Side-chain replacements in a minibinder against a putative adenylate kinase

The target is a putative adenylate kinase DNA topology modulator from Bacillota.

Target sequence: MKKVMVIGSPGAGKSTFSRRLQKKTNLPIVYLDQLFWKSDKTTVSPEEFTSRLKSKMQTDTWIMDGNYSKYMFDERLSACDTVFFLDYDVHACLKGVRQRRGKKRPDMPWIEKHEDKAFMDYIRVFPQRQKPKIMNMLAMHPDVKVYHFKDREEALVFLNKLN

Starting minibinder sequence: MASYKSAAELLDEAIEVAEKEKKKDADFLLFYLLSRFKKLKKEAKKISPEIFIARLKKLLRQYLHVTPDKEMAKKVKAVLDSP

Structure prediction before any mutation:
Amino acid sequence: MKKVMVIGSPGAGKSTFSRRLQKKTNLPIVYLDQLFWKSDKTTVSPEEFTSRLKSKMQTDTWIMDGNYSKYMFDERLSACDTVFFLDYDVHACLKGVRQRRGKKRPDMPWIEKHEDKAFMDYIRVFPQRQKPKIMNMLAMHPDVKVYHFKDREEALVFLNKLN
Amino acid sequence: MASYKSAAELLDEAIEVAEKEKKKDADFLLFYLLSRFKKLKKEAKKISPEIFIARLKKLLRQYLHVTPDKEMAKKVKAVLDSP
Repeated sequence: MKKVMVIGSPGAGKSTFSRRLQKKTNLPIVYLDQLFWKSDKTTVSPEEFTSRLKSKMQTDTWIMDGNYSKYMFDERLSACDTVFFLDYDVHACLKGVRQRRGKKRPDMPWIEKHEDKAFMDYIRVFPQRQKPKIMNMLAMHPDVKVYHFKDREEALVFLNKLN
Repeated sequence: MASYKSAAELLDEAIEVAEKEKKKDADFLLFYLLSRFKKLKKEAKKISPEIFIARLKKLLRQYLHVTPDKEMAKKVKAVLDSP
């Protein structure tokens, strides 16, 4: 395990899983949100994000935390050896977003102080919009090892067994 | 420089166009910007025209990255290019 993708809906706990995996594997984390967002809640251009992402992909080892399926997702799948898909239900993801409100996080350049309707609306449509696209792209890379977790317990069991 | 009235009309149009785009595309940035446009519209009467226009331009720069609507993009570029 050297080049890993961690994907899932907002609120699934991708960054928590990525940090626990790093602790077990010593792989460096690349938080894609940190490449895309600025502290003033604006974004870099698509060209700048792609440039930053390409630079990180040239390194020998990584845990890439985040979906960004519109940005080099096929290329990341071709380069990675392992995918962790945190495919939790909408209720679990909404709860996760609410629990992190007002907290500093290493994967984001700002602190979200209020319930953000955009995050909630996006989570509600993720199973119908983003998940099918992700599943289709994963199916095009059958040589990549995919761990498809349906709940937090499955992810925890995996991490506890990993030595 | 676009007038306050022209900027407010562009914001209303951007909301309408982005609502339609959101139904077709699940890009998170589009969801985020639509939320911020609506918030700016609610706050418009409580802030100066200068602050309103500055905040609108900040959102429009990002919206330009995600909108597939060529006519909307032209209108956005025209406002962003004005002093």

All structures here are predicted, and every binding outcome is inferred from them rather than measured.

1. The first variant carries His65Tyr, in helix 3 of the binder, and its predicted affinity rises above that of the starting design. The histidine rests against target Ser45 and Pro46, where a loop runs into a helix. Tyrosine keeps both contacts and also reaches target Val44. The larger aromatic ring probably helps by covering more of this surface. The variant becomes the best design so far.

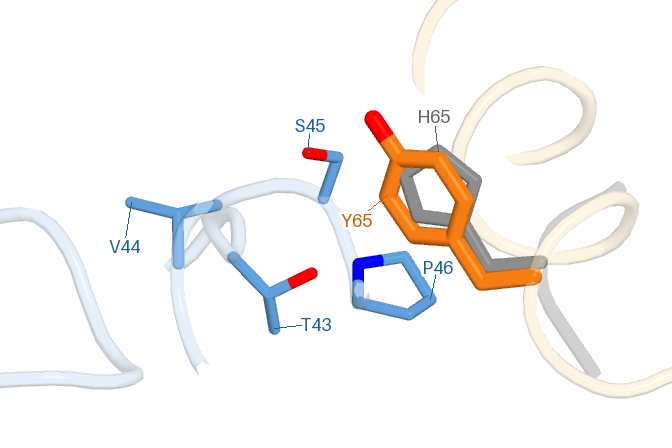
His65Tyr beside target Thr43, Val44, Ser45 and Pro46, with the old side chain in gray, the new one in orange and target residues in blue. Throughout, dashed lines are the polar contacts of just the one model drawn; some don't hold up in repeat predictions, and the text doesn't count them.

2. Val66Ala, at the next position in helix 3, leaves predicted affinity about level with the best design so far. The valine has no consistent contact with the target, and the alanine only grazes target Lys70. Trimming two methyl groups here seems to give up little at the interface and gain little in return. Val66 is retained.

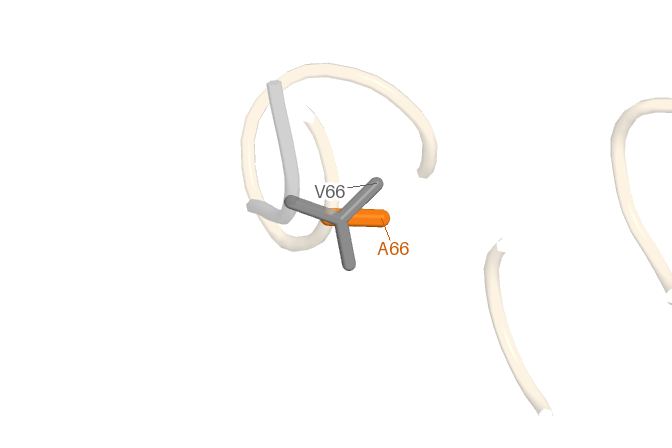
Val66Ala on the binder, with no target residue near enough to be drawn.

3. Gln62His, also in helix 3, is predicted to destabilize the complex severely. The glutamine lies against target Thr42 and forms a hydrogen bond to the backbone of target Thr43. Histidine touches and hydrogen-bonds to Thr43 but leaves Thr42. Elsewhere, binder Lys22 and Lys58 lose their salt bridges to target Asp121 and Asp40, respectively, and binder Phe28 loses contact with target Ala118. A new salt bridge from binder Asp25 to target Lys133 does not compensate. Such scattered changes suggest that the rigid ring fits poorly beside this target loop and shifts the whole binder. The replacement is discarded.

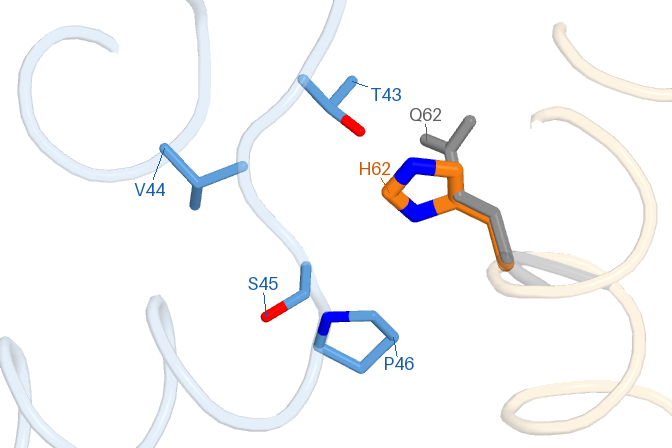
Gln62His near target Thr43, Val44, Ser45 and Pro46, with the old binder superimposed on the new pose.

4. With Gln62Arg at the same position, predicted affinity falls sharply. The prediction does not settle on a reliable placement of the binder, so no arginine contacts can be compared with those that glutamine makes to target Thr42 and Thr43. A long, charged side chain may be hard to accommodate here, but there is no dependable structure to support that idea. Gln62 stays.

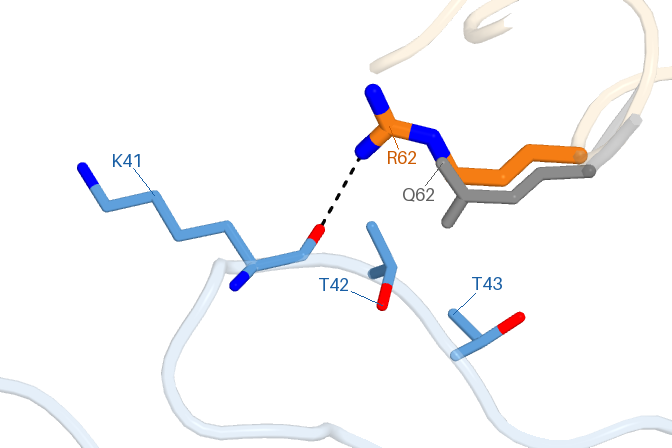
Gln62Arg, shown with target Lys41, Thr42 and Thr43.

5. In helix 2, Tyr32Ile makes no appreciable difference to predicted affinity. The tyrosine packs against target Trp37 and hydrogen-bonds to the backbone of target Lys41. Isoleucine cannot make that bond, but it stays against Trp37 and adds target Ala118. Binder Arg36 takes up the Lys41 backbone while giving up its salt bridge to target Asp116. Binder Leu29 gains contacts with target Trp37 and Thr43, and binder Phe28 loses Ala118. The gains and losses appear to cancel, and Tyr32 is kept.

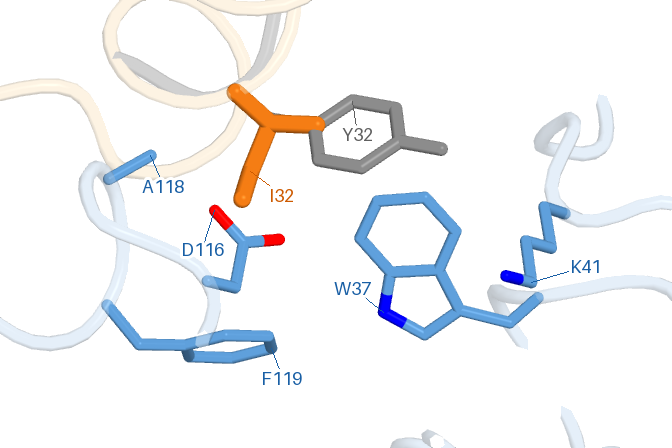
Tyr32Ile among target Trp37, Lys41, Asp116, Ala118 and Phe119.

6. Ala26Asp, in the loop between binder helices 1 and 2, is predicted to stabilize the complex. The alanine sits against target Arg129 and Gln130, with a backbone hydrogen bond to Gln130. Aspartate preserves these contacts and adds salt bridges to target Arg129 and Lys133, along with a backbone hydrogen bond to target Tyr122. Binder Leu29 also picks up target Phe36. Arg129 and Lys133 lie about one helical turn apart and form a positive patch, so placing a carboxylate beside them is a likely source of the gain. Ala26Asp joins His65Tyr in the best design so far.

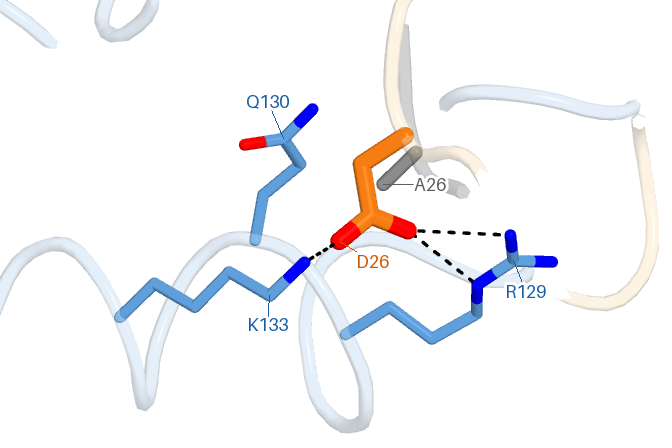
Ala26Asp with target Arg129, Gln130 and Lys133.

7. The next variant carries Pro68Asp, in the loop after binder helix 3, and its predicted affinity is essentially unchanged. Neither residue makes a lasting contact with the target. Exchanging proline for aspartate frees the backbone and adds a negative charge, but with no partner across the interface, neither change seems to matter. Pro68 remains.

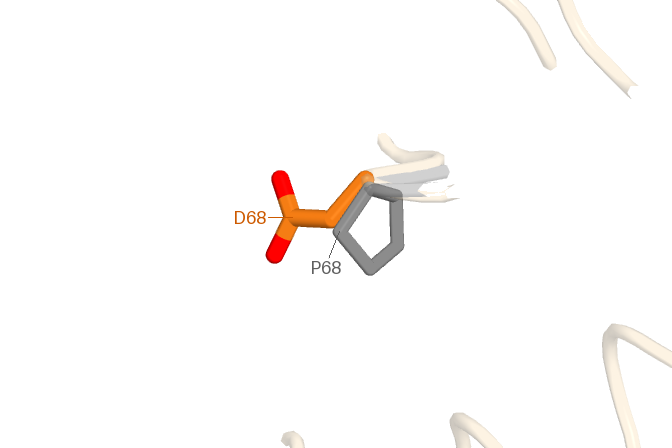
Pro68Asp on the binder, too far from the target for any of its residues to be drawn.

8. Tyr32Arg puts a positive charge into helix 2, and predicted affinity holds steady. Arginine gives up the tyrosine's hydrogen bond to the target Lys41 backbone but keeps the contact with target Trp37. It also reaches target Trp110 and Phe119 and forms salt bridges with target Glu112 and Asp116. Nearby, binder Phe28 trades target Ala118 and Phe119 for target Phe36 and Tyr68, binder Leu29 gains Trp37, and binder Asp26 loses its backbone hydrogen bond to target Tyr122. The new interactions may be offset by these rearrangements and by the cost of stripping water from charged groups. The replacement is not carried forward.

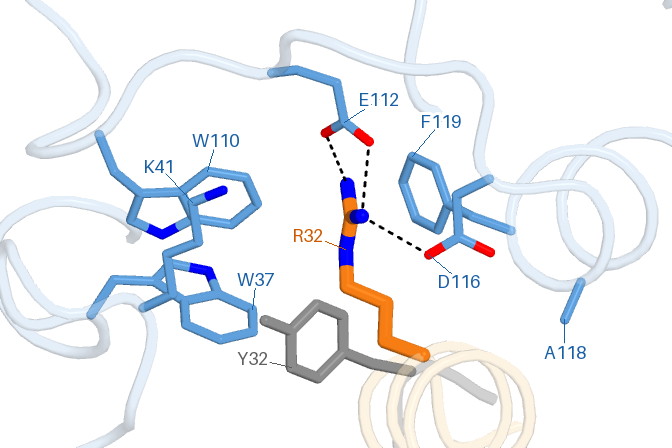
Tyr32Arg amid target Trp37, Lys41, Trp110, Glu112, Asp116, Ala118 and Phe119.

9. When Lys58Ala is made in helix 3, predicted affinity falls. The lysine forms a salt bridge with target Asp40 and leans on target Thr42, whereas alanine is too short to maintain contact with either. No other contacts change, so the loss probably comes from this side chain itself, although its charge and its packing are removed together and cannot be weighed separately. Lys58 is retained.

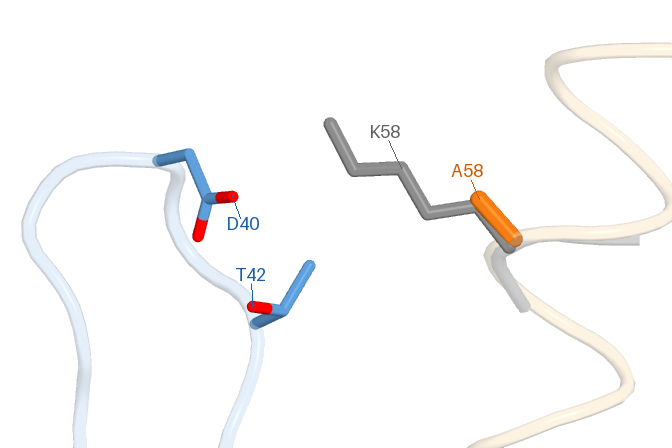
Lys58Ala opposite target Asp40 and Thr42.

10. Asp25Ser changes the loop after binder helix 1, and predicted affinity rises. The aspartate has a salt bridge to target Lys70 and a backbone hydrogen bond to target Arg129, and serine keeps only the latter. Binder Asp26 also loses its salt bridge to Arg129, while binder Leu29 and Tyr65 lose contact with target Phe36 and Val44, respectively. These losses do not explain the improvement. One possibility is that a small, neutral residue relieves crowding or repulsion in a loop that had three consecutive aspartates. The best design so far now carries Asp25Ser/Ala26Asp/His65Tyr.

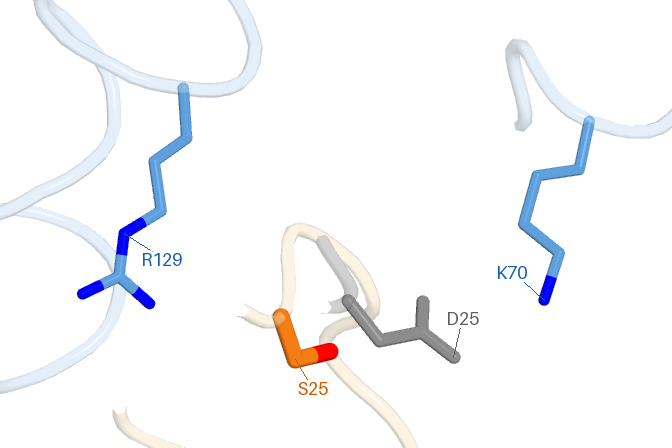
Asp25Ser with target Lys70 and Arg129.

11. Back in helix 2, Tyr32Lys is predicted to destabilize the complex. Lysine forms a salt bridge with target Asp116 but loses both the packing against target Trp37 and the hydrogen bond to the target Lys41 backbone. Binder Arg36 picks up that backbone, binder Phe28 loses target Ala118, and binder Lys22 is no longer close to the like charge of target Lys117. Tyrosine, isoleucine and arginine all touch Trp37 from position 32 and fare similarly. The comparison suggests that covering this tryptophan matters and that a salt bridge alone cannot substitute for it. Tyr32 stays.

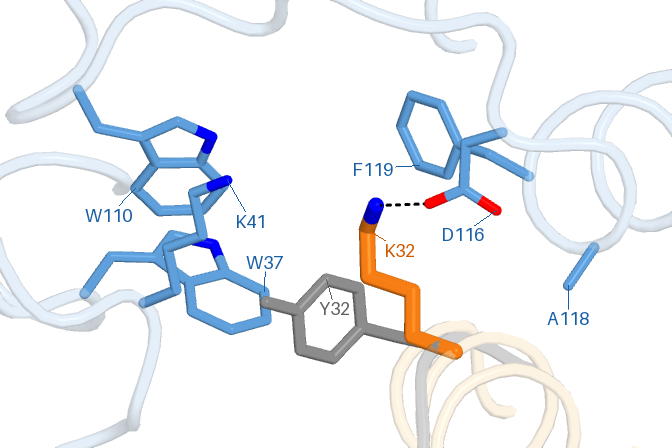
Tyr32Lys, shown with target Trp37, Lys41, Trp110, Asp116, Ala118 and Phe119.

12. Phe28Tyr adds a hydroxyl group in helix 2 and is predicted to leave the complex about as stable as before. Both rings nestle among target Trp37, Ala118, Phe119 and Tyr122, a largely aromatic surface. Tyrosine adds a hydrogen bond to target Asp116, which may do no more than replace the bonds that both groups would otherwise make with water. The design keeps Phe28.

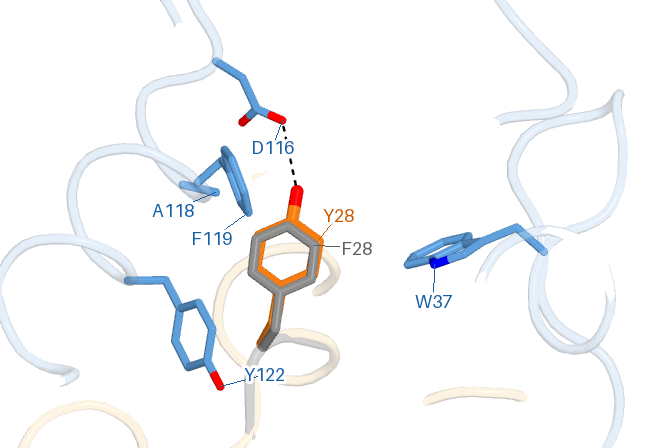
Phe28Tyr among target Trp37, Asp116, Ala118, Phe119 and Tyr122.

13. With Gln62Ile in helix 3, predicted affinity scarcely moves. Isoleucine loses the glutamine's hydrogen bond to the backbone of target Thr43 but still rests on target Thr42. The hydrogen bond therefore seems dispensable. Read alongside the histidine and arginine variants, this result suggests that the position needs a moderately sized side chain that fits against Thr42. Isoleucine offers no clear advantage, so Gln62 remains.

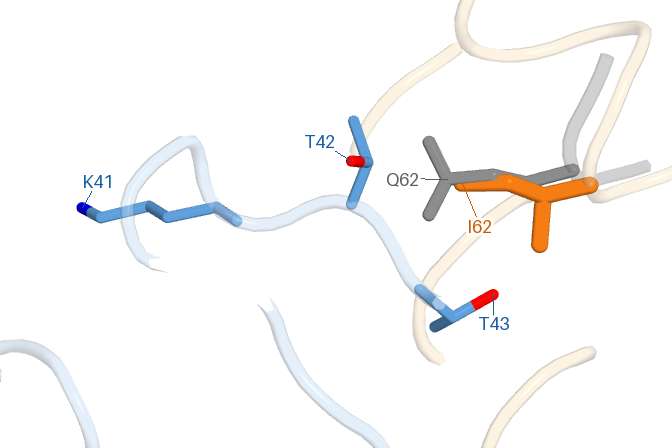
Gln62Ile beside target Lys41, Thr42 and Thr43.

14. Ser25Gln lengthens a side chain in the loop after helix 1, and predicted affinity falls. Serine and glutamine make the same backbone hydrogen bond to target Arg129, so the contacts offer no explanation. Since serine does better than both aspartate and the uncharged glutamine, small size may matter here, and neutrality alone appears insufficient. Ser25 is kept.

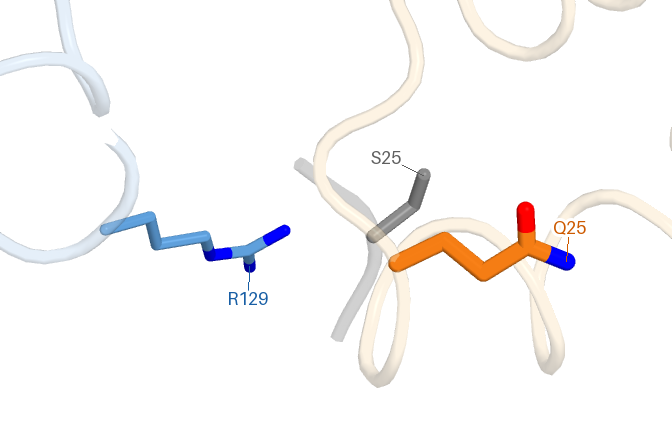
Ser25Gln next to target Arg129.

15. Lys23Gln, in helix 1, has no clear effect on predicted affinity. Before and after the replacement, this residue meets the target through a backbone hydrogen bond to Arg129. A main-chain interaction can survive a change of side chain, which probably explains why the lysine's charge is not missed. The variant is set aside.

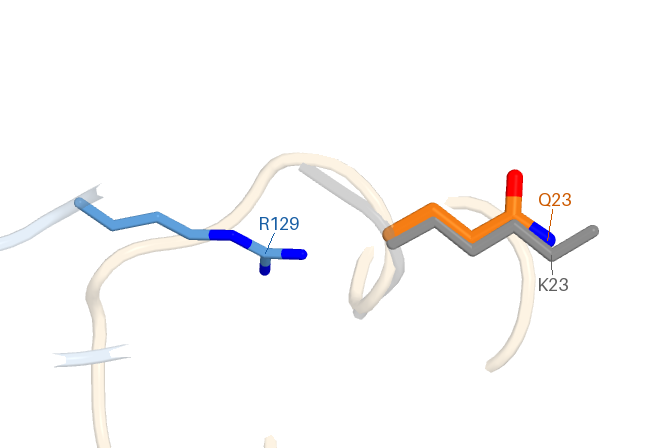
Lys23Gln with target Arg129.

16. Phe31Arg, in helix 2, is predicted to destabilize the complex greatly. The phenylalanine lies across a helical face of the target formed by Ala118, Asp121, Tyr122 and Val125. Arginine loses all of that packing and brings its positive charge close to target Arg129. Binder Lys22 also loses its packing and salt bridge with target Asp121. Its separation from target Lys117 and a renewed contact between binder Tyr65 and target Val44 do not make up the difference. Lost nonpolar packing and charge repulsion probably both contribute, and Phe31 is retained.

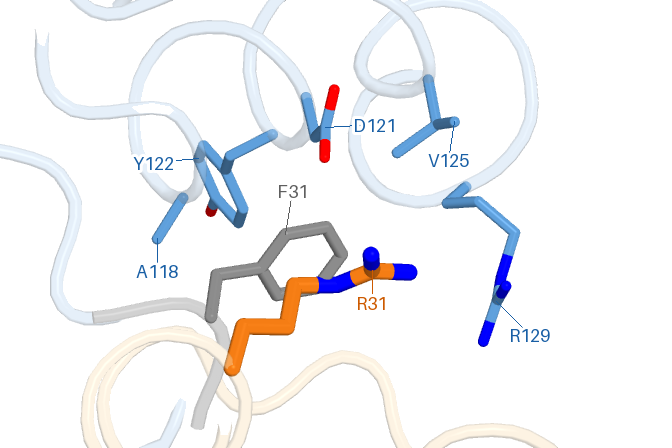
Phe31Arg near target Ala118, Asp121, Tyr122, Val125 and Arg129.

The best design overall is variant 10, which carries Asp25Ser/Ala26Asp/His65Tyr. Its predicted affinity is far higher than that of the starting design, and its interface is modelled with confidence.

Final minibinder sequence: MASYKSAAELLDEAIEVAEKEKKKSDDFLLFYLLSRFKKLKKEAKKISPEIFIARLKKLLRQYLYVTPDKEMAKKVKAVLDSP

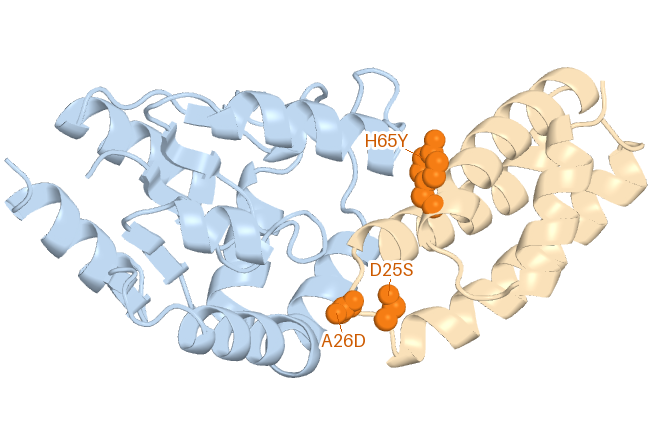
The whole final complex, with the target in pale blue, the binder in pale orange and the side chains changed by Asp25Ser/Ala26Asp/His65Tyr as orange spheres.

Against this target, the predictions favor a nonpolar center on binder helix 2. Phe28 and Phe31 together cover target Trp37 and the helical surface from Ala118 to Val125, and tyrosine serves about as well at position 28. Binder position 32 accepts tyrosine, isoleucine or arginine, apparently because each reaches Trp37.

Around this center, the predictions favor matching charges and a close fit. In the binder loop, a small serine suits position 25 and an aspartate suits position 26, facing target Arg129 and Lys133. In helix 3, the preferred residues are lysine at 58 opposite target Asp40, glutamine or isoleucine at 62 against target Thr42, and tyrosine at 65 over target Ser45 and Pro46. Binder Lys22, Asp27 and Arg36 form salt bridges to target Asp121, Lys70 and Asp116, respectively, although no variant tests them directly.

The binder residues that the predictions argue against most strongly are arginine at 31 and histidine or arginine at 62, followed by lysine at 32, alanine at 58 and glutamine at 25. The replacements tried at 23, 66 and 68, where the side chains scarcely engage the target, bring no predicted benefit.